The target is a polyketide cyclase from Pseudomonadota.

Target sequence: MANIYNGLEFKTQLEAIWAAFFDLAEWDWWTNPVAVGDWKPDFKITFKCGHSECGGSHTLFASMIPVSSLDGVKDHPSLSHSFGIANKDGYSLADGGALFGTRPVATKWEIAHGSGGGIEDVLSRVHNANELWEKAIASVR

Starting binder: SKAAALKEAEALAKEISDDLAKLKTYAETEIPKAKDPAASAKTMMKNFDSIVEKYIVLMAIIEAYGLNIDVTQIIADLKEIGSLIEKYIALGQ

Predicted starting complex, target first:
Amino acid sequence: MANIYNGLEFKTQLEAIWAAFFDLAEWDWWTNPVAVGDWKPDFKITFKCGHSECGGSHTLFASMIPVSSLDGVKDHPSLSHSFGIANKDGYSLADGGALFGTRPVATKWEIAHGSGGGIEDVLSRVHNANELWEKAIASVR
Amino acid sequence: SKAAALKEAEALAKEISDDLAKLKTYAETEIPKAKDPAASAKTMMKNFDSIVEKYIVLMAIIEAYGLNIDVTQIIADLKEIGSLIEKYIALGQ
Repeated sequence: MANIYNGLEFKTQLEAIWAAFFDLAEWDWWTNPVAVGDWKPDFKITFKCGHSECGGSHTLFASMIPVSSLDGVKDHPSLSHSFGIANKDGYSLADGGALFGTRPVATKWEIAHGSGGGIEDVLSRVHNANELWEKAIASVR
Repeated sequence: SKAAALKEAEALAKEISDDLAKLKTYAETEIPKAKDPAASAKTMMKNFDSIVEKYIVLMAIIEAYGLNIDVTQIIADLKEIGSLIEKYIALGQ
């Protein structure tokens, strides 16, 4: 199966497609990040944020799952890490956990923006996300 | 506890060593074969940087608990593999 993107083998084709999508969206990404307790995220990702109360970017630890909708997903470990992830020495590793399905609309995370925050998805952050998703799929075939 | 920290640190050290061995193999065999070796190397750097972060976490545990874990080979592998990947990135400039 074509689980390879730019010479790196991913655990699944979905992960390879998301890596390609992140490149197209000009997000920074890293694969196989450090575990958070029993949760082993698939990716660390960073995207720019222009909000005046943010530090210029946000970082997420993300899991990729093969579902087209997150409506029935309630207890995934990625969604229990809102508002920050730190190692046991208190170093910040990410702004929160994120869950990514098989489409840009099937994504979810919750992070702070200064004193506020909220639930977001890829559609709220990436111009023409669905077009980039189609290009990402094509790049991993 | 110090005993629990040692077990965690030893597991993480093994994970880092295994990750480096796998990445070295990919960097040595797959980057030269790629249609765009510099792009392949940049992608490999994404995996390498995560291993560096794991190493930072390992060193924090070692320091916090005064653990006696030999990381000499891990440091050598990080330097070797990092230099190899950076070499291919530079060739694409």

All structures and outcomes here are predicted by a model, and none has been measured.

What happens when the binder takes the edit D19F? It comes out behind the starting design in the prediction. D19, on the first helix, hydrogen-bonds to the target's N32, which a phenyl ring cannot do. The variant has no reliable placement on the target, so blaming that bond is an inference.

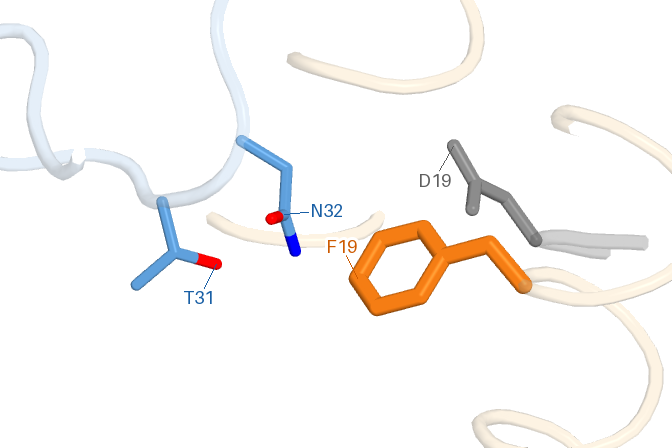
D19F near target T31 and N32, with the old side chain gray, the new one orange and target residues blue. Each close-up shows one of several predicted models, with close polar atoms joined by dashes; only those that persist from model to model count as bonds in the text.

Can arginine stand in for lysine, as in K54R? The modelled interaction gets weaker. K54, on the second helix, hydrogen-bonds to the side chain and backbone of target N32 and rests against P33 and V34. The variant's position is uncertain, but charge alone seems insufficient, and arginine's broader tip may fit poorly.

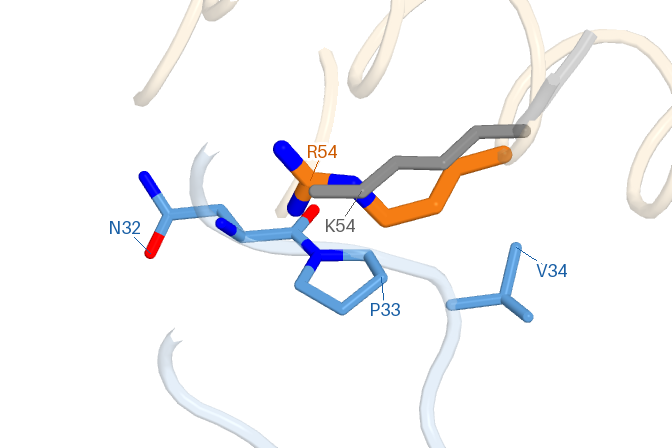
K54R beside target N32, P33 and V34.

How do E8V, K54E and V57K fare together? They are predicted to be damaging. The binder gives up E8's salt bridge to target K88, reverses the charge beside target N32, and puts a lysine where V57 grazed target V34. No dependable complex emerges, and the edits cannot be judged separately.

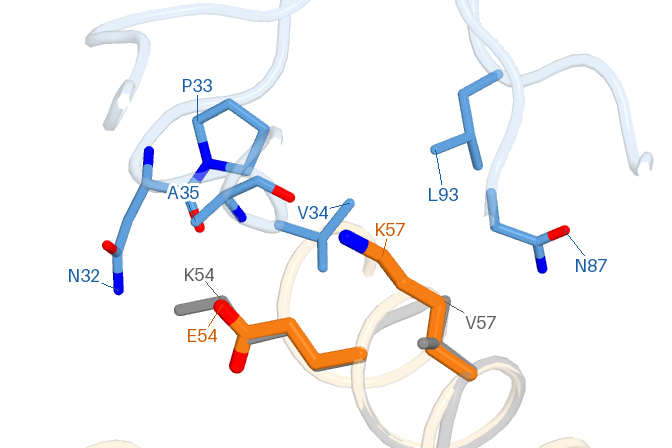
K54E and V57K overlaid on the parent's pose, near target N32, P33, V34 and A35.

What about A39N with K46V, both on the second helix? This variant is expected to be a weaker binder. A39 only brushes target N6, while K46 lies against target W29. Valine may be too short to cover that ring, though the placement is unclear and either edit could be responsible.

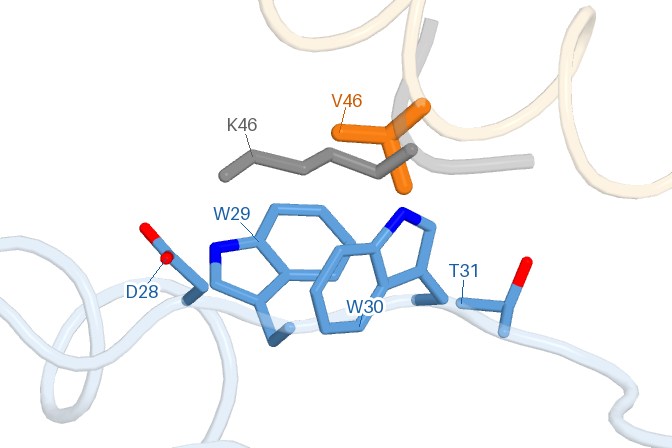
K46V near target D28, W29, W30 and T31.

What does one extra methylene do in D19E? The design comes out ahead in the prediction and becomes the parent. The local contacts do not explain this, since E19 only skims target N32 where D19 made a hydrogen bond. Elsewhere, binder K46 gains a backbone-to-backbone hydrogen bond with target T31, so the helices may settle a little differently.

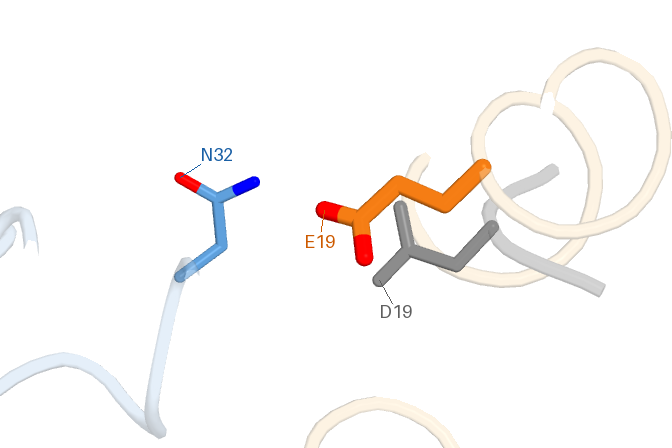
D19E beside target N32.

Where do Y26Q and M44H take this parent? The modelled interaction gets much stronger, and both edits are kept. Y26, on the first helix, touched and hydrogen-bonded to target E9. Q26 lies against both L8 and E9 and bonds to the E9 backbone. On the second helix, M44 had only slight contact with target G7 and L8, whereas H44 sits against both and bonds to the G7 backbone. Binder K46 also gains a bond to the backbone of target W29. A closer fit to the G7–E9 loop is a plausible reason, with the credit shared.

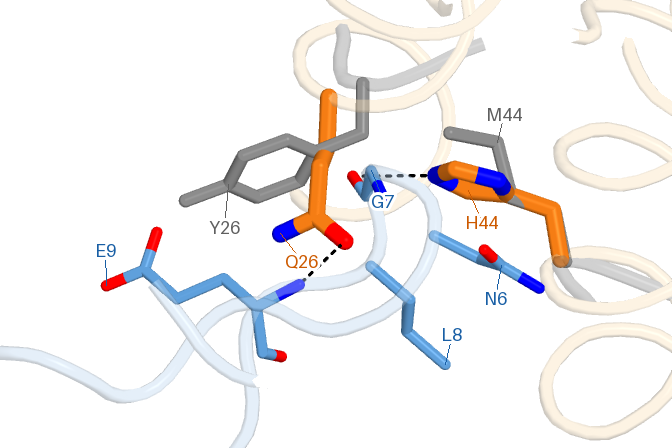
Y26Q and M44H along target N6, G7, L8 and E9.

What follows from Q26T, T43I and E53K? The design falls far behind in the prediction, with no trustworthy pose. Threonine is shorter than the glutamine that reached target E9. Binder T43 nestles among target N6, L8 and W29, and isoleucine lacks its hydroxyl for bonding to N6. Binder E53's salt bridge to target K44 gives way to a pairing of like charges. Any of these could hurt.

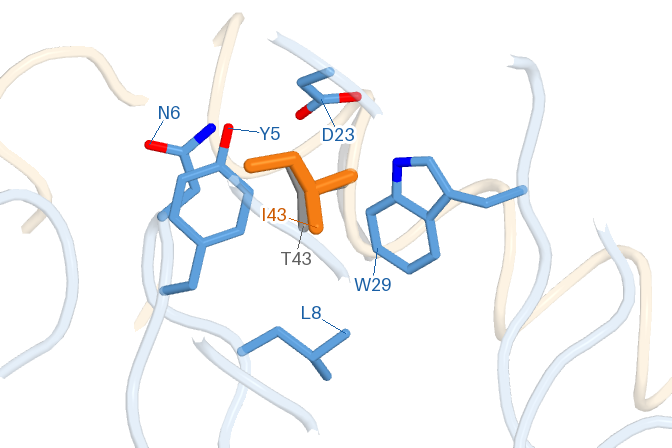
T43I overlaid on the parent's pose, among target Y5, N6, L8 and W29.

How does the binder respond to E53D and M59K? The pair is predicted to be tolerated, with about the same standing, and the parent stays. The shorter D53 loses the salt bridge and only grazes target V34 and K44. Position 59 has no lasting target contact either way. Binder E30 gains a salt bridge to target R141 while binder E8 loses its bridge to K88, so gains and losses may cancel.

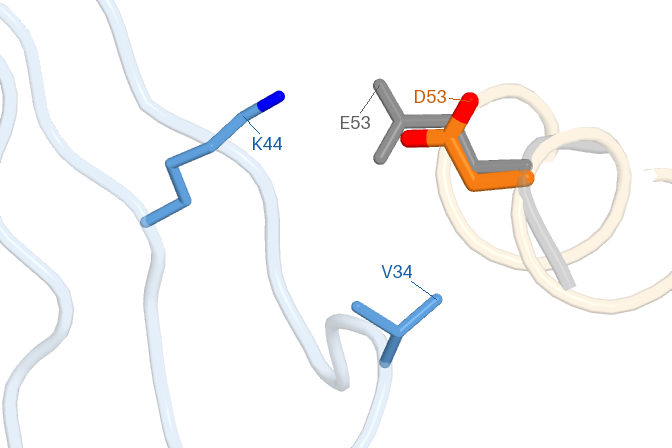
E53D near target V34 and K44.

What is the effect of Q26E, A39V and K46R? This is expected to be a much weaker binder. R46 keeps lysine's contacts and adds a salt bridge to target D28, and V39, like alanine, scarcely meets target N6. E26 keeps the backbone bond to target E9 but no longer lies against L8, and it brings a negative charge close to E9's own. That repulsion is the likeliest cause, though it is not isolated.

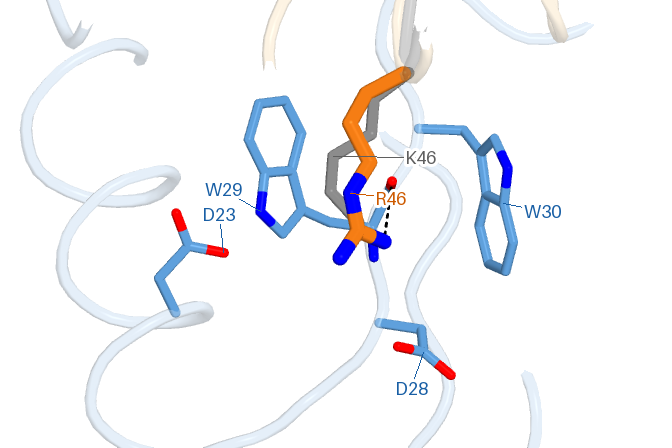
K46R near target D23, D28, W29 and W30.

And if K46R comes with E8L and K54V? The modelled interaction gets much weaker. R46 again pairs with target D28, but the backbone bond to T31 disappears. Binder L8 cannot keep the salt bridge to target K88, and V54 still touches target V34 but loses the bond to the N32 backbone. The new charge pair apparently does not make up for these losses.

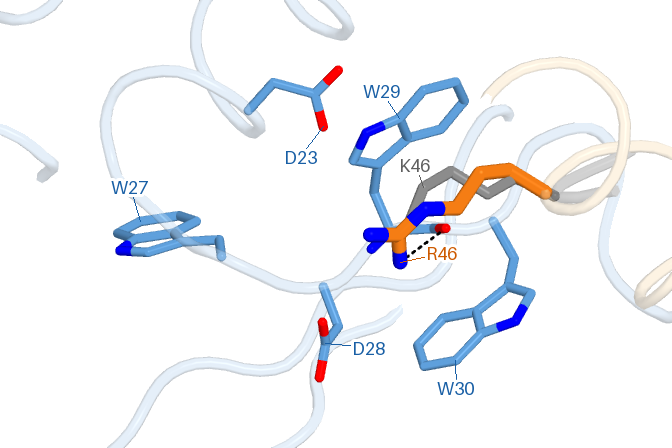
K46R with target W27, D28, W29 and W30.

What do Q26N, E30Y and K46E bring? They are predicted to be severely damaging, and the binding position becomes uncertain. Asparagine may fall short of target E9, tyrosine adds bulk where binder E30 meets target G7, and E46 brings an acid toward target D23 and D28. Their separate effects are unknown.

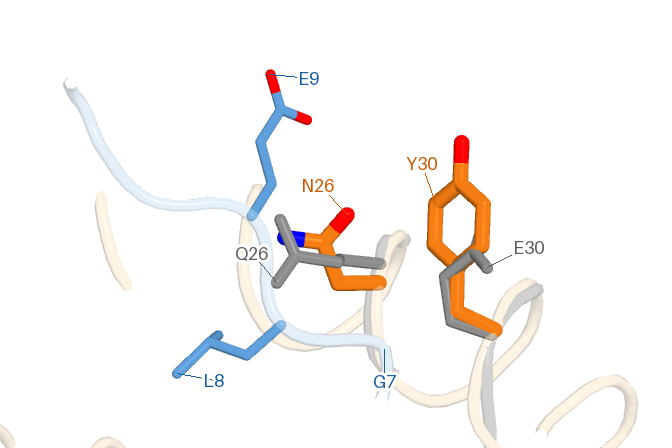
E30Y and Q26N overlaid on the parent's pose, beside target G7, L8 and E9.

How about S40Q with K46D? The design comes out far behind in the prediction, without a reliable pose. The binder's small S40 hydrogen-bonds to the backbone of target N6, a spacing glutamine may overshoot. Aspartate has neither lysine's long stem to lay against target W29 nor a charge suited to the nearby acids. Either edit could account for the result.

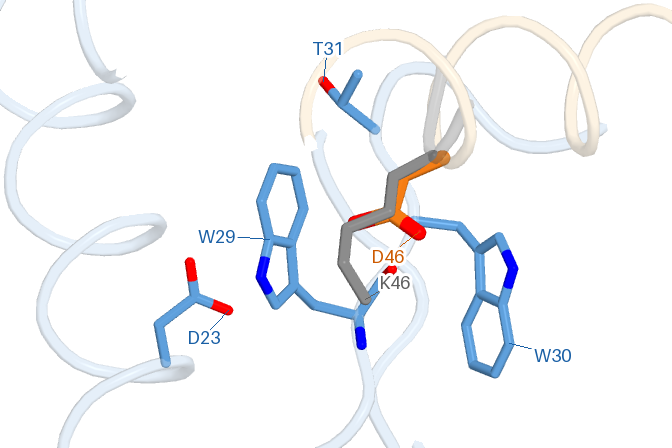
K46D overlaid on the parent's pose, near target D23, W29, W30 and T31.

What if T43I and E53K are joined by Q26M? Again, a much weaker binder is expected, and its placement is unresolved. Methionine has roughly glutamine's reach but no amide for bonding to target E9. Two large losses now share T43I and E53K, which casts suspicion on that pair without clearing either edit at position 26.

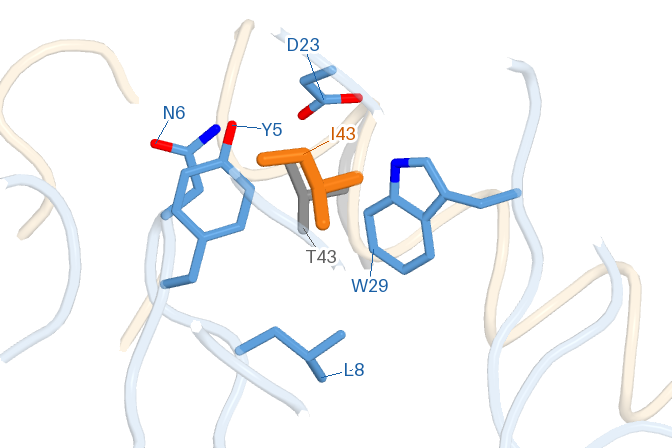
T43I overlaid on the parent's pose, with target Y5, N6, L8, D23 and W29.

What does E53F do alone? The modelled interaction weakens sharply. The ring settles against target V34, but the salt bridge to target K44 goes, as do binder K46's bonds to the backbones of target W29 and T31. The E53D variant lost that bridge at no net cost, so the ring's bulk or the disturbance farther along the helix may matter too.

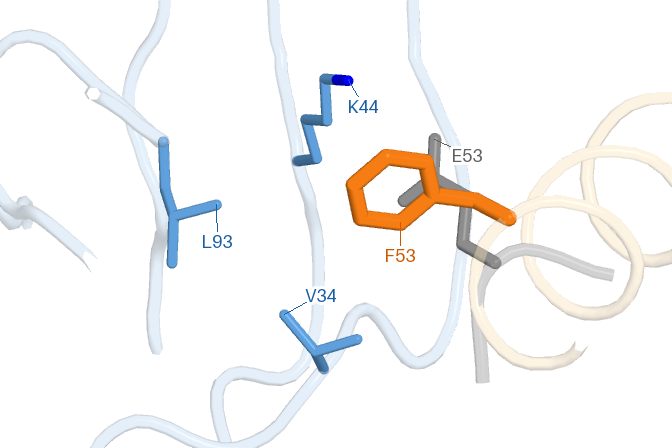
E53F among target V34, K44 and L93.

Does a ring suit the neighbourhood of target W29, as in K46Y? The edit is predicted to be highly damaging. Lysine lies along W29 and bonds to the backbones of W29 and T31, while the tyrosine variant has no dependable placement. As the only edit, it shows that position 46 is sensitive, perhaps to shape, charge or both.

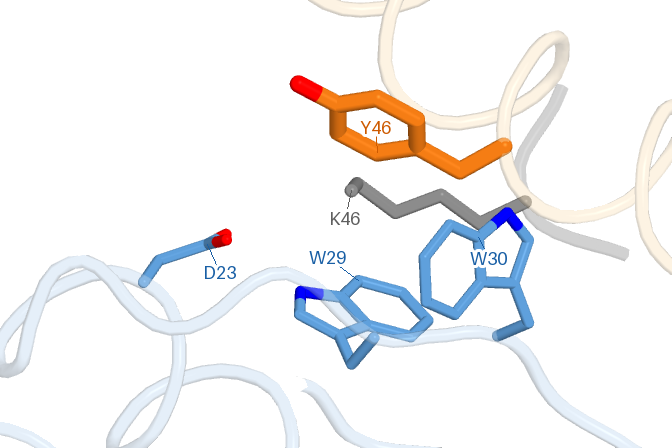
K46Y near target D23, W29 and W30.

What comes of A3E, H44F and E53D? The combination is predicted to be advantageous, and all three edits enter the parent. Binder F44 lies against target G7 and L8 without histidine's hydrogen bond, and this time D53 holds the salt bridge to target K44. Position 3 has no sustained target contact before or after, and binder K46 loses its bond to the W29 backbone. A nonpolar ring against L8 might outweigh the lost bonds, but no variant tests it alone.

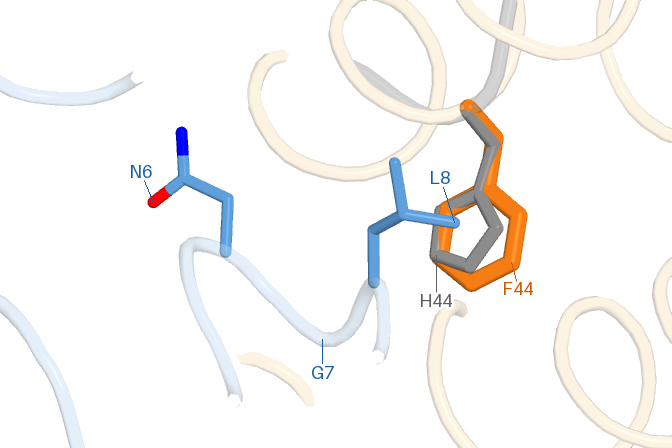
H44F beside target N6, G7 and L8.

How does this parent take K46F? It drops far behind in the prediction. K46 still rests on target W29 and makes the backbone bond to T31, whereas the variant cannot be placed with confidence. Both rings tried here fare badly, so tyrosine's hydroxyl is unlikely to be the problem.

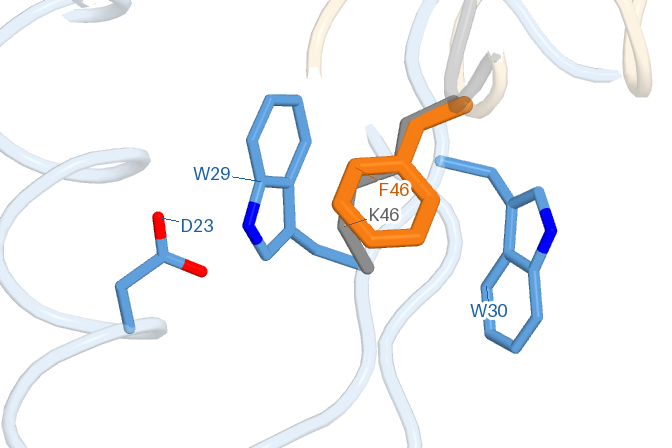
K46F near target D23, W29 and W30.

The best design overall carries A3E, D19E, Y26Q, M44F and E53D. It comes out far ahead of the start in the prediction, with a confidently modelled interface.

Its sequence: SKEAALKEAEALAKEISDELAKLKTQAETEIPKAKDPAASAKTFMKNFDSIVDKYIVLMAIIEAYGLNIDVTQIIADLKEIGSLIEKYIALGQ

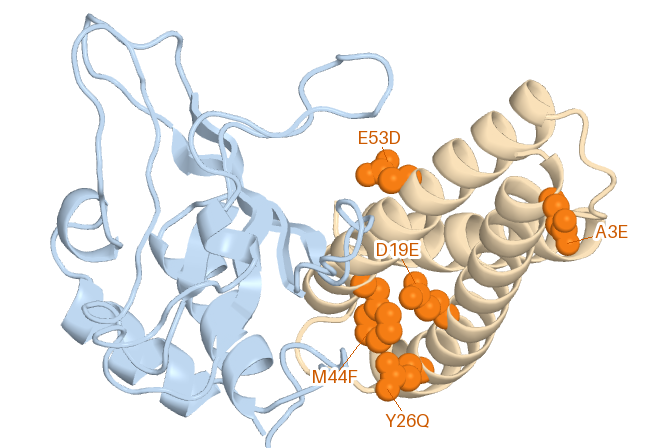
The whole final complex, with the target pale blue, the binder pale orange and side chains that differ from the start as orange spheres.

So what does this target want? Along its Y5–E9 stretch, the predictions favor a neutral hydrogen-bonding glutamine at binder position 26 and a ring at 44 against G7 and L8, though neither was tested singly. Binder S40 and T43 supply small hydroxyl groups for target N6, and binder E30 rests on G7.

Along the target's W29–V34 stretch, the predictions favor lysine at binder positions 46 and 54, lying against W29 and bonding to the N32 backbone respectively. Binder N47, D49 and S50 line target W30 and T31. Glutamate is favored at 19 beside target N32, and an acid at 53 opposite target K44.

The clearest things to avoid, judging from single edits, are aromatic rings at 19, 46 and 53 and arginine at 54. Combined edits also warn, less firmly, against acids at 26 or 46, isoleucine at 43 and lysine at 53.